User: A lysine on one helix of the target, a KTSC domain-containing protein from Pseudomonadota, marks a site that also includes polar loops and aromatic side chains.

The target sequence is: MEREPVTSSNIVSVGYELTSETLEIEFKTTGVYQYLNVPQFIWERFMMADSVGKFFNAEIKNSYPCTKV

The starting minibinder, 94 residues long, is: SEELRRKARALLGELKATIKKMKKKGYATDDDLDYVFTGVFQIEMLDKQLVGESYMDRLSAEDLKLLAKEHKAKGDKIGAAALPAAAKKNKAAQ

Structure prediction before any mutation:
């Protein structure tokens, strides 16, 4: 899955695959995580957020199942 | 892994430094909050990955309470509840 760099203290890059509804987040220290069943509108809001880290915490972290890849 | 533990200690140090800056100036910038929120998540993941270790336990009760307040202010009800519980545990252990 292709990821785009983002400006965040701890998130390095983020990517989304529409066909599988999978959000992929690369964290600086802990590695890469995939969040499952993420609707496209969440991804679009994530990419437009003023702070990637604040959006992640508020809308993604505890809202979707994740797995470490 | 010793590499992961080294990274965990560095992350913890950066998180503590950010908390200190926030306390000194009396407010949190968006960059501070980005650091704090993503940092707390990574600490939680490290505690799951490194069996028998707790990096959350290495934060003072005072720091955990500040983190909980910031999480609550930004709508993270789960983090706002979990962090005060950890602070209570850490204070009792001191």
């Amino acid at each position: 899955m292709e990821r785009e760099p983002v400006t965040s203290s701890n998130i390095v890059s983020v990517g989304y695959e529409l066909t599988s509804e999978t959000l992929e987040i690369e964290f600086k220290t802990t590695g890469v995580y995939q969040y499952l069943n993420v609707p496209q509108f969440i991804w679009e809001r994530f990419m437009m957020a003023d702070s990637v880290g604040k959006f992640f915490n508020a809308e993604i972290k505890n809202s979707y199942p994740c797995t470490k890849v | 892994s010793e590499e992961l533990r080294r990274k965990a200690r560095a992350l913890l140090g950066e998180l503590k430094a950010t908390i200190k800056k926030m306390k000194k100036k009396g407010y949190a910038t968006d960059d501070d909050l980005d650091y704090v929120f993503t940092g707390v998540f990574q600490i939680e993941m490290l505690d799951k990955q490194l069996v028998g270790e707790s990096y959350m336990d290495r934060l003072s009760a005072e720091d955990l309470k500040l983190l909980a307040k910031e999480h609550k202010a930004k709508g993270d009800k789960i983090g706002a509840a979990a962090l005060p519980a950890a602070a209570k545990k850490n204070k009792a252990a001191q």

How are substitutions in this binder compared?

Expert: Every structure here is computed rather than measured, as is every verdict on whether binding rises, falls or holds. Each candidate is made from the incumbent, the best design so far, and compared with it.

User: What does Q42V do in the binder's second helix?

Expert: Q42V is expected to reduce affinity. Binder Gln42 hydrogen-bonds to target Asn10 and Thr30 and to the backbone of Thr29 and Thr30, while resting against Phe27. Valine's short, nonpolar side chain cannot make those bonds, which probably explains the loss, although the candidate has no reliable modelled pose. The starting design stays.

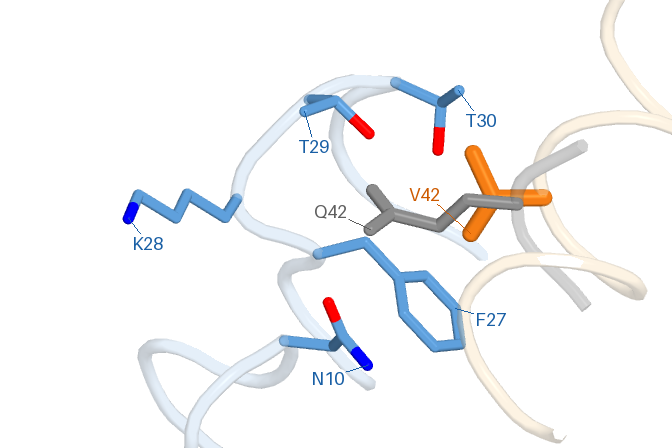
Q42V near target Asn10, Phe27, Thr29 and Thr30, with the old side chain gray, the new one orange and target residues blue. Here and below, any dashes link polar atoms that lie close in one sampled model; a bond that most other predictions lack is treated as absent in the text.

User: And D34N, earlier in that helix?

Expert: It is predicted to be damaging and is dropped. Binder Asp34 hydrogen-bonds to target Ser8 and the backbone of Ser9 and Gly53. Where the variant sits is uncertain, but a charged carboxylate plausibly accepts these bonds better than a neutral amide.

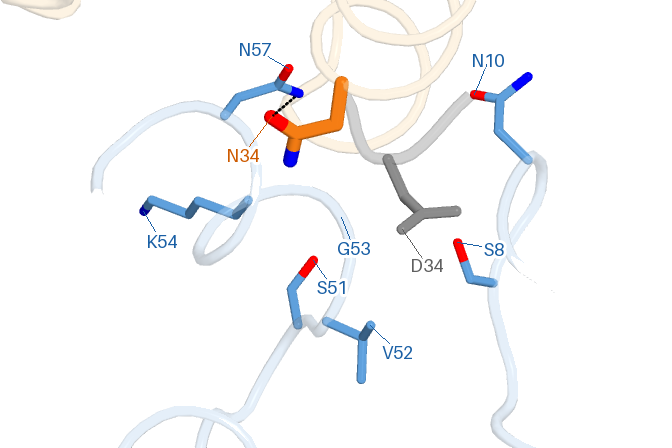
D34N among target Ser8, Asn10, Gly53 and Lys54.

User: What about E44D, also in the second helix?

Expert: Reduced affinity is expected, so glutamate stays. Binder Glu44 only grazes target Lys61, and the aspartate variant, shorter but equally charged, cannot be placed with confidence. The contacts do not explain this result.

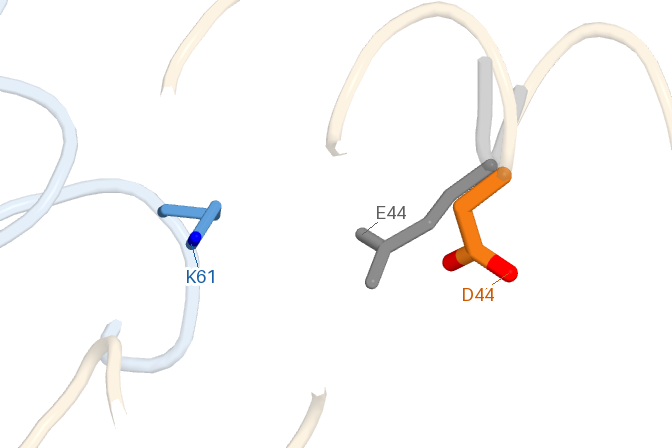
E44D beside target Lys61.

User: How does K7G fare in the first helix?

Expert: K7G is predicted to be damaging and is set aside. Binder Lys7 makes only glancing contact with target Thr29, and the variant's placement is unresolved. Flexible glycine may weaken the helix itself.

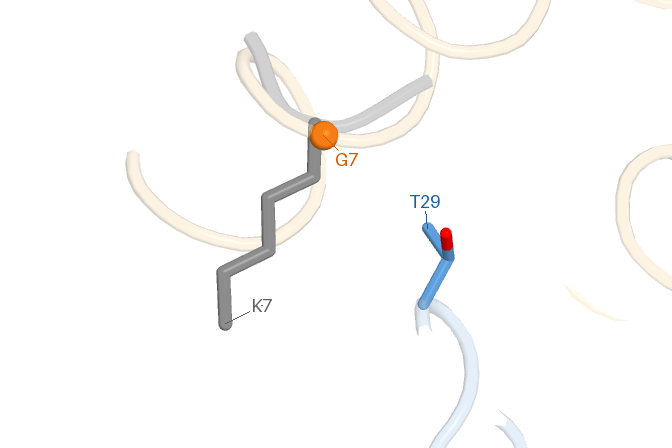
K7G beside target Thr29.

User: What happens with Q42S?

Expert: This candidate is expected to reduce affinity, so binder Gln42 remains. No dependable pose emerges, but serine is probably too short to bridge target Asn10 and Thr30. Taken with valine, it suggests that the position needs reach as well as polarity.

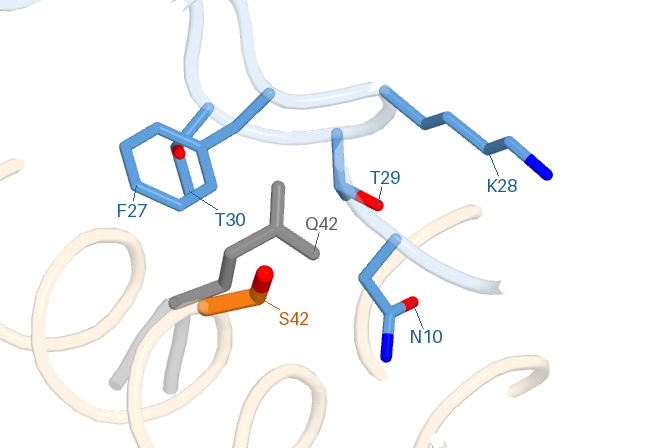
Q42S near target Asn10, Phe27, Thr29 and Thr30.

User: And G39L, in the second helix?

Expert: It is predicted to be severely damaging. Binder Gly39 just brushes target Asn10, and the leucine variant finds no convincing pose. A bulky side chain may keep the helix from approaching that loop. Glycine is retained.

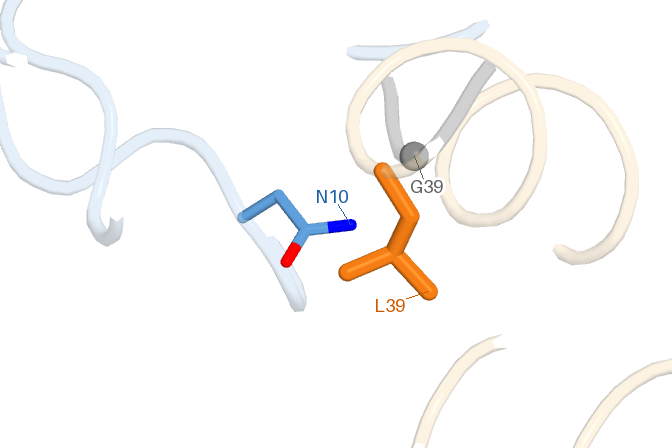
G39L laid onto the incumbent's pose beside target Asn10.

User: What does D34P do?

Expert: D34P is expected to reduce affinity greatly and is discarded. Proline removes the carboxylate that bonds to target Ser8, Ser9 and Gly53, and it also tends to distort helices. That double cost could explain a larger loss than with asparagine, though the bound arrangement is uncertain.

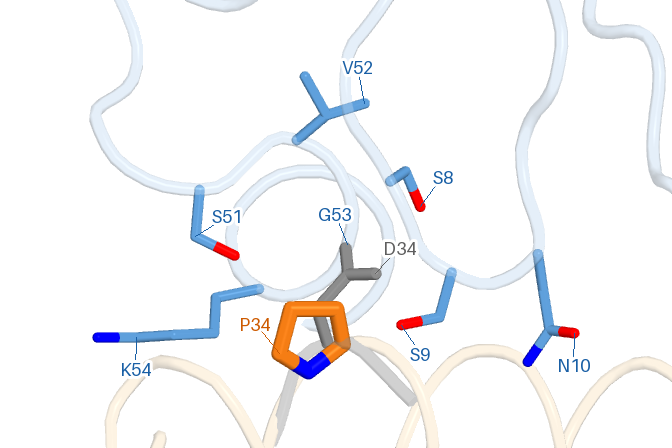
D34P laid onto the incumbent's pose near target Ser8, Ser9 and Gly53.

User: How about D31Q, a turn earlier?

Expert: It is predicted to be tolerated, with no clear gain, so the incumbent stands. Binder Asp31 scarcely reaches target Ser9, and glutamine makes no lasting contact, so little seems to depend on this side chain.

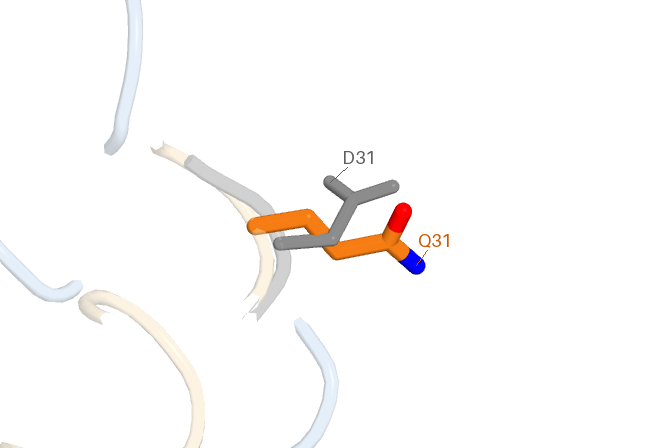
D31Q, with no target residue close enough to be drawn.

User: What about K74N, in the third helix?

Expert: K74N is expected to enhance affinity greatly, and this candidate becomes the incumbent. Binder Lys74 holds a positive charge close to target Lys54. Asparagine instead hydrogen-bonds to target Asn57 and the backbone of Lys54 and Ala58, and rests against Ala58. Trading repulsion for hydrogen bonds is the likely benefit.

Elsewhere, binder Lys7, Asp30 and Phe41 gain packing against target Thr29, Ser51 and Tyr33, respectively. Binder Tyr35 loses its backbone hydrogen bond to target Asn10, and binder Gln49 lets go of target Tyr33 and Lys68.

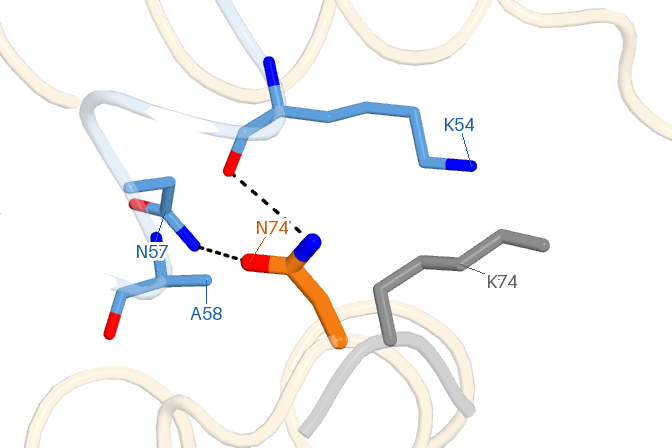
K74N beside target Lys54, Asn57 and Ala58.

User: How does D34N behave on this background?

Expert: Here it is predicted to be severely damaging and is again rejected. In the incumbent, binder Asp34 bonds to target Ser8 and Ser9 as well as the backbone of Ser9 and Gly53. The amide variant cannot be positioned reliably, suggesting that binder Asn74 does not make this anchor dispensable.

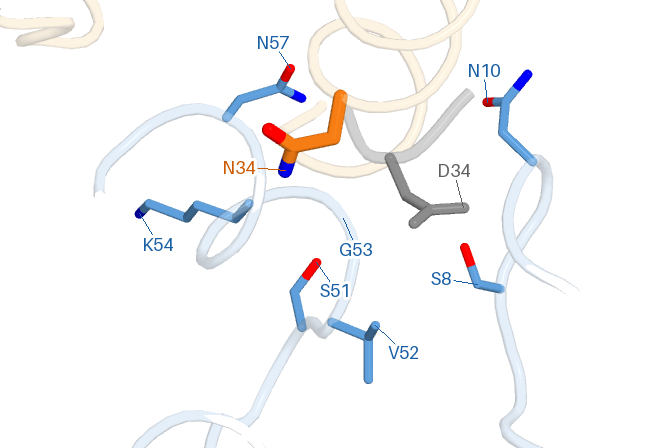
D34N near target Ser8, Asn10, Gly53 and Lys54.

User: And Y35A, next door?

Expert: Y35A is predicted to be highly advantageous and joins K74N in the incumbent. Binder Tyr35 leans on target Ser9, whereas alanine only skims Ser9 and Asn10. No new contact accounts for the gain. Alanine may stabilize the helix or fit more easily beside the loop.

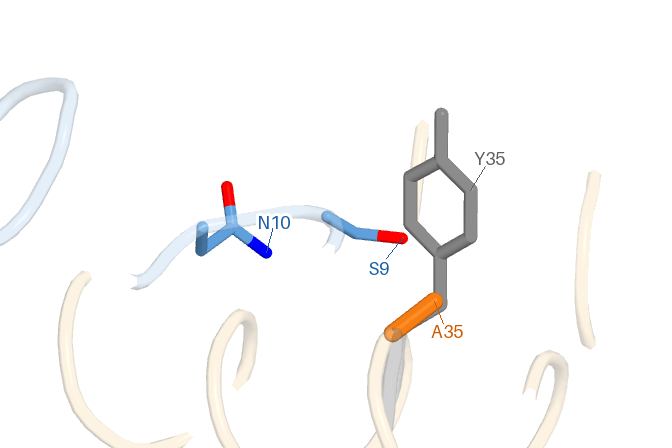
Y35A beside target Ser9 and Asn10.

User: What does P84A do in the fourth helix?

Expert: It is expected to enhance affinity and is carried forward too. Neither proline nor alanine here touches the target consistently, so the effect is presumably indirect. Alanine restores a backbone hydrogen-bond donor and may steady the binder's fold.

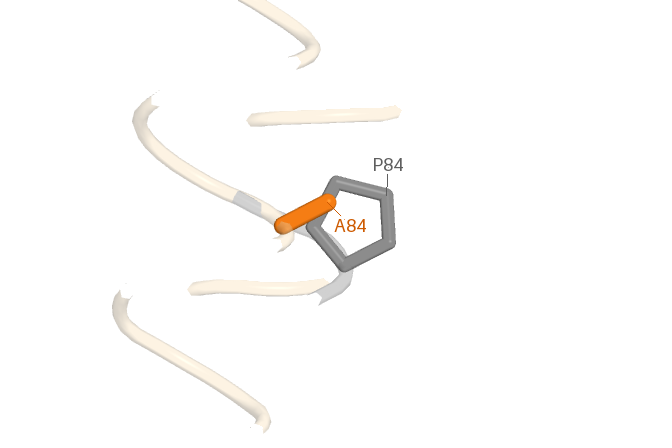
P84A, with no target residue near enough to show.

User: What about F37E, in the second helix?

Expert: Sharply reduced affinity is expected, so phenylalanine stays. Binder Phe37 lies against target Lys54 and Asn57, while glutamate keeps only Asn57. Among other shifts, binder Asn74 loses its hydrogen bond to target Asn57 and binder Phe41 leaves target Tyr33, though binder Asp34 gains a bond to target Ser51. Glutamate forms no salt bridge, so from this position the lysine seems better met by a nonpolar face.

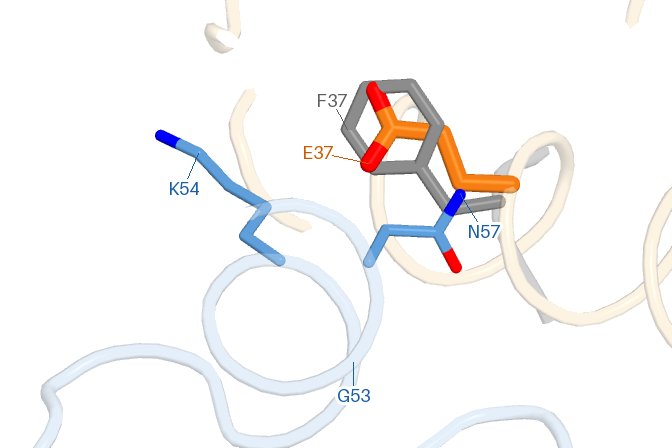
F37E near target Gly53, Lys54 and Asn57.

User: And D30S, near the start of that helix?

Expert: Predicted affinity is essentially unchanged, and the incumbent is kept. Binder Asp30 touches target Ser51 and forms a salt bridge with Lys54. Serine hydrogen-bonds to the same lysine, which may be adequate compensation.

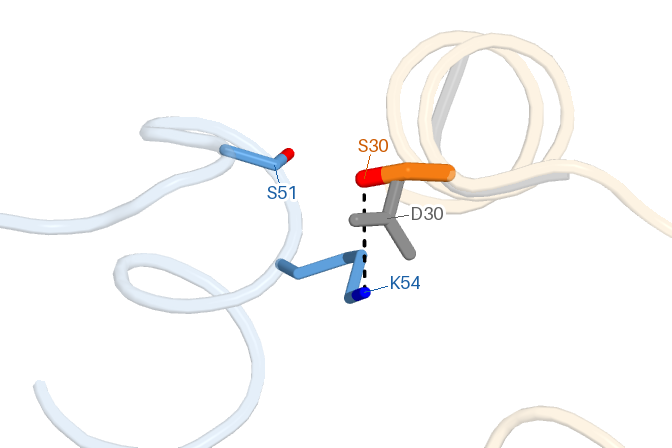
D30S beside target Ser51 and Lys54.

User: How does E14D fare in the first helix?

Expert: It is predicted to be tolerated, without displacing the incumbent. Binder Glu14 forms a salt bridge with target Lys28 that the shorter aspartate does not maintain. The pair apparently contributes little, as is common for salt bridges exposed to water.

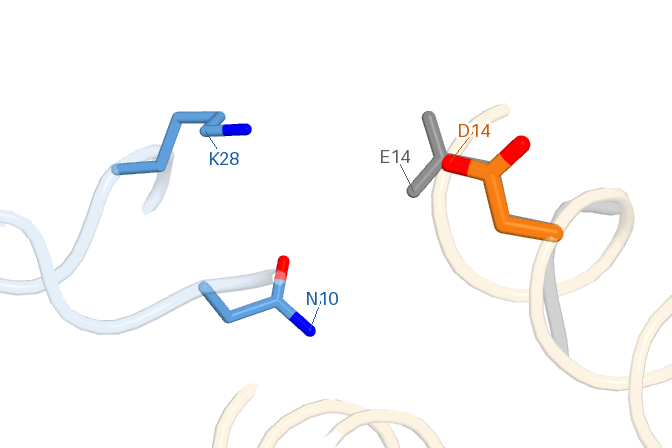
E14D near target Asn10 and Lys28.

User: What about L11Y, in the same helix?

Expert: L11Y is predicted to be strongly damaging and is not adopted. Binder Leu11 rests on target Thr29. Tyrosine touches and hydrogen-bonds to both Thr29 and Asn10, while binder Thr38 loses contact with target Phe27. The larger ring may disturb the fit around target Asn10 at a cost its new bonds cannot repay.

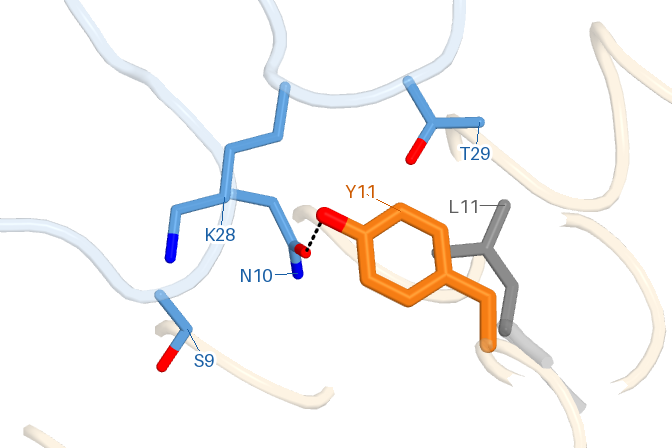
L11Y near target Ser9, Asn10, Lys28 and Thr29.

User: Which design ranks best overall?

Expert: The one carrying Y35A, K74N and P84A, which is expected to have much higher affinity than the start and has a confidently modelled interface.

Its sequence is: SEELRRKARALLGELKATIKKMKKKGYATDDDLDAVFTGVFQIEMLDKQLVGESYMDRLSAEDLKLLAKEHKANGDKIGAAALAAAAKKNKAAQ

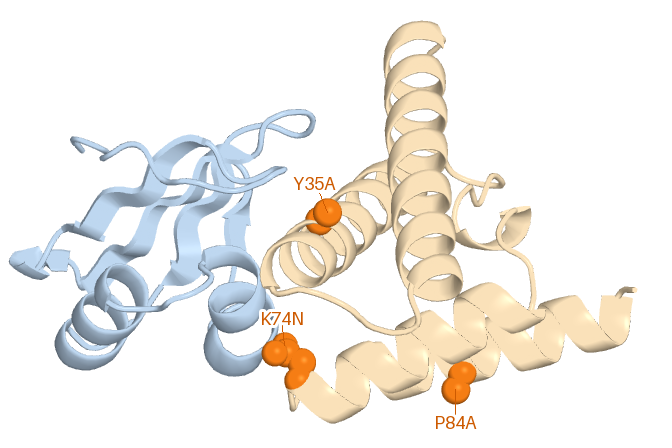
The final complex, with the target pale blue, the binder pale orange and the Y35A, K74N and P84A side chains as orange spheres.

User: What does this target want from a binder?

Expert: The predictions favor a central helix combining polar anchors with aromatic packing. Binder Asp34 supplies a carboxylate to target Ser8, Ser9 and Gly53, and binder Gln42 extends a long amide to target Asn10, Thr29 and Thr30. Binder Phe37 provides a nonpolar face for target Lys54 and Asn57. Binder Thr38 bonds to target Asn10, and binder Phe41 meets target Phe27, Tyr33 and Phe56, although no candidate tests either position.

Around that core, the predictions favor a neutral hydrogen-bonding residue at binder position 74, small residues at 35 and 39, and alanine over proline at 84, with Lys7, Leu11 and Glu44 retained. Binder positions 14, 30 and 31 accept the polar replacements tried. The predictions count against positive charge beside target Lys54, extra bulk near target Asn10, shortening binder Gln42, neutralizing binder Asp34 and replacing binder Phe37 with an acid.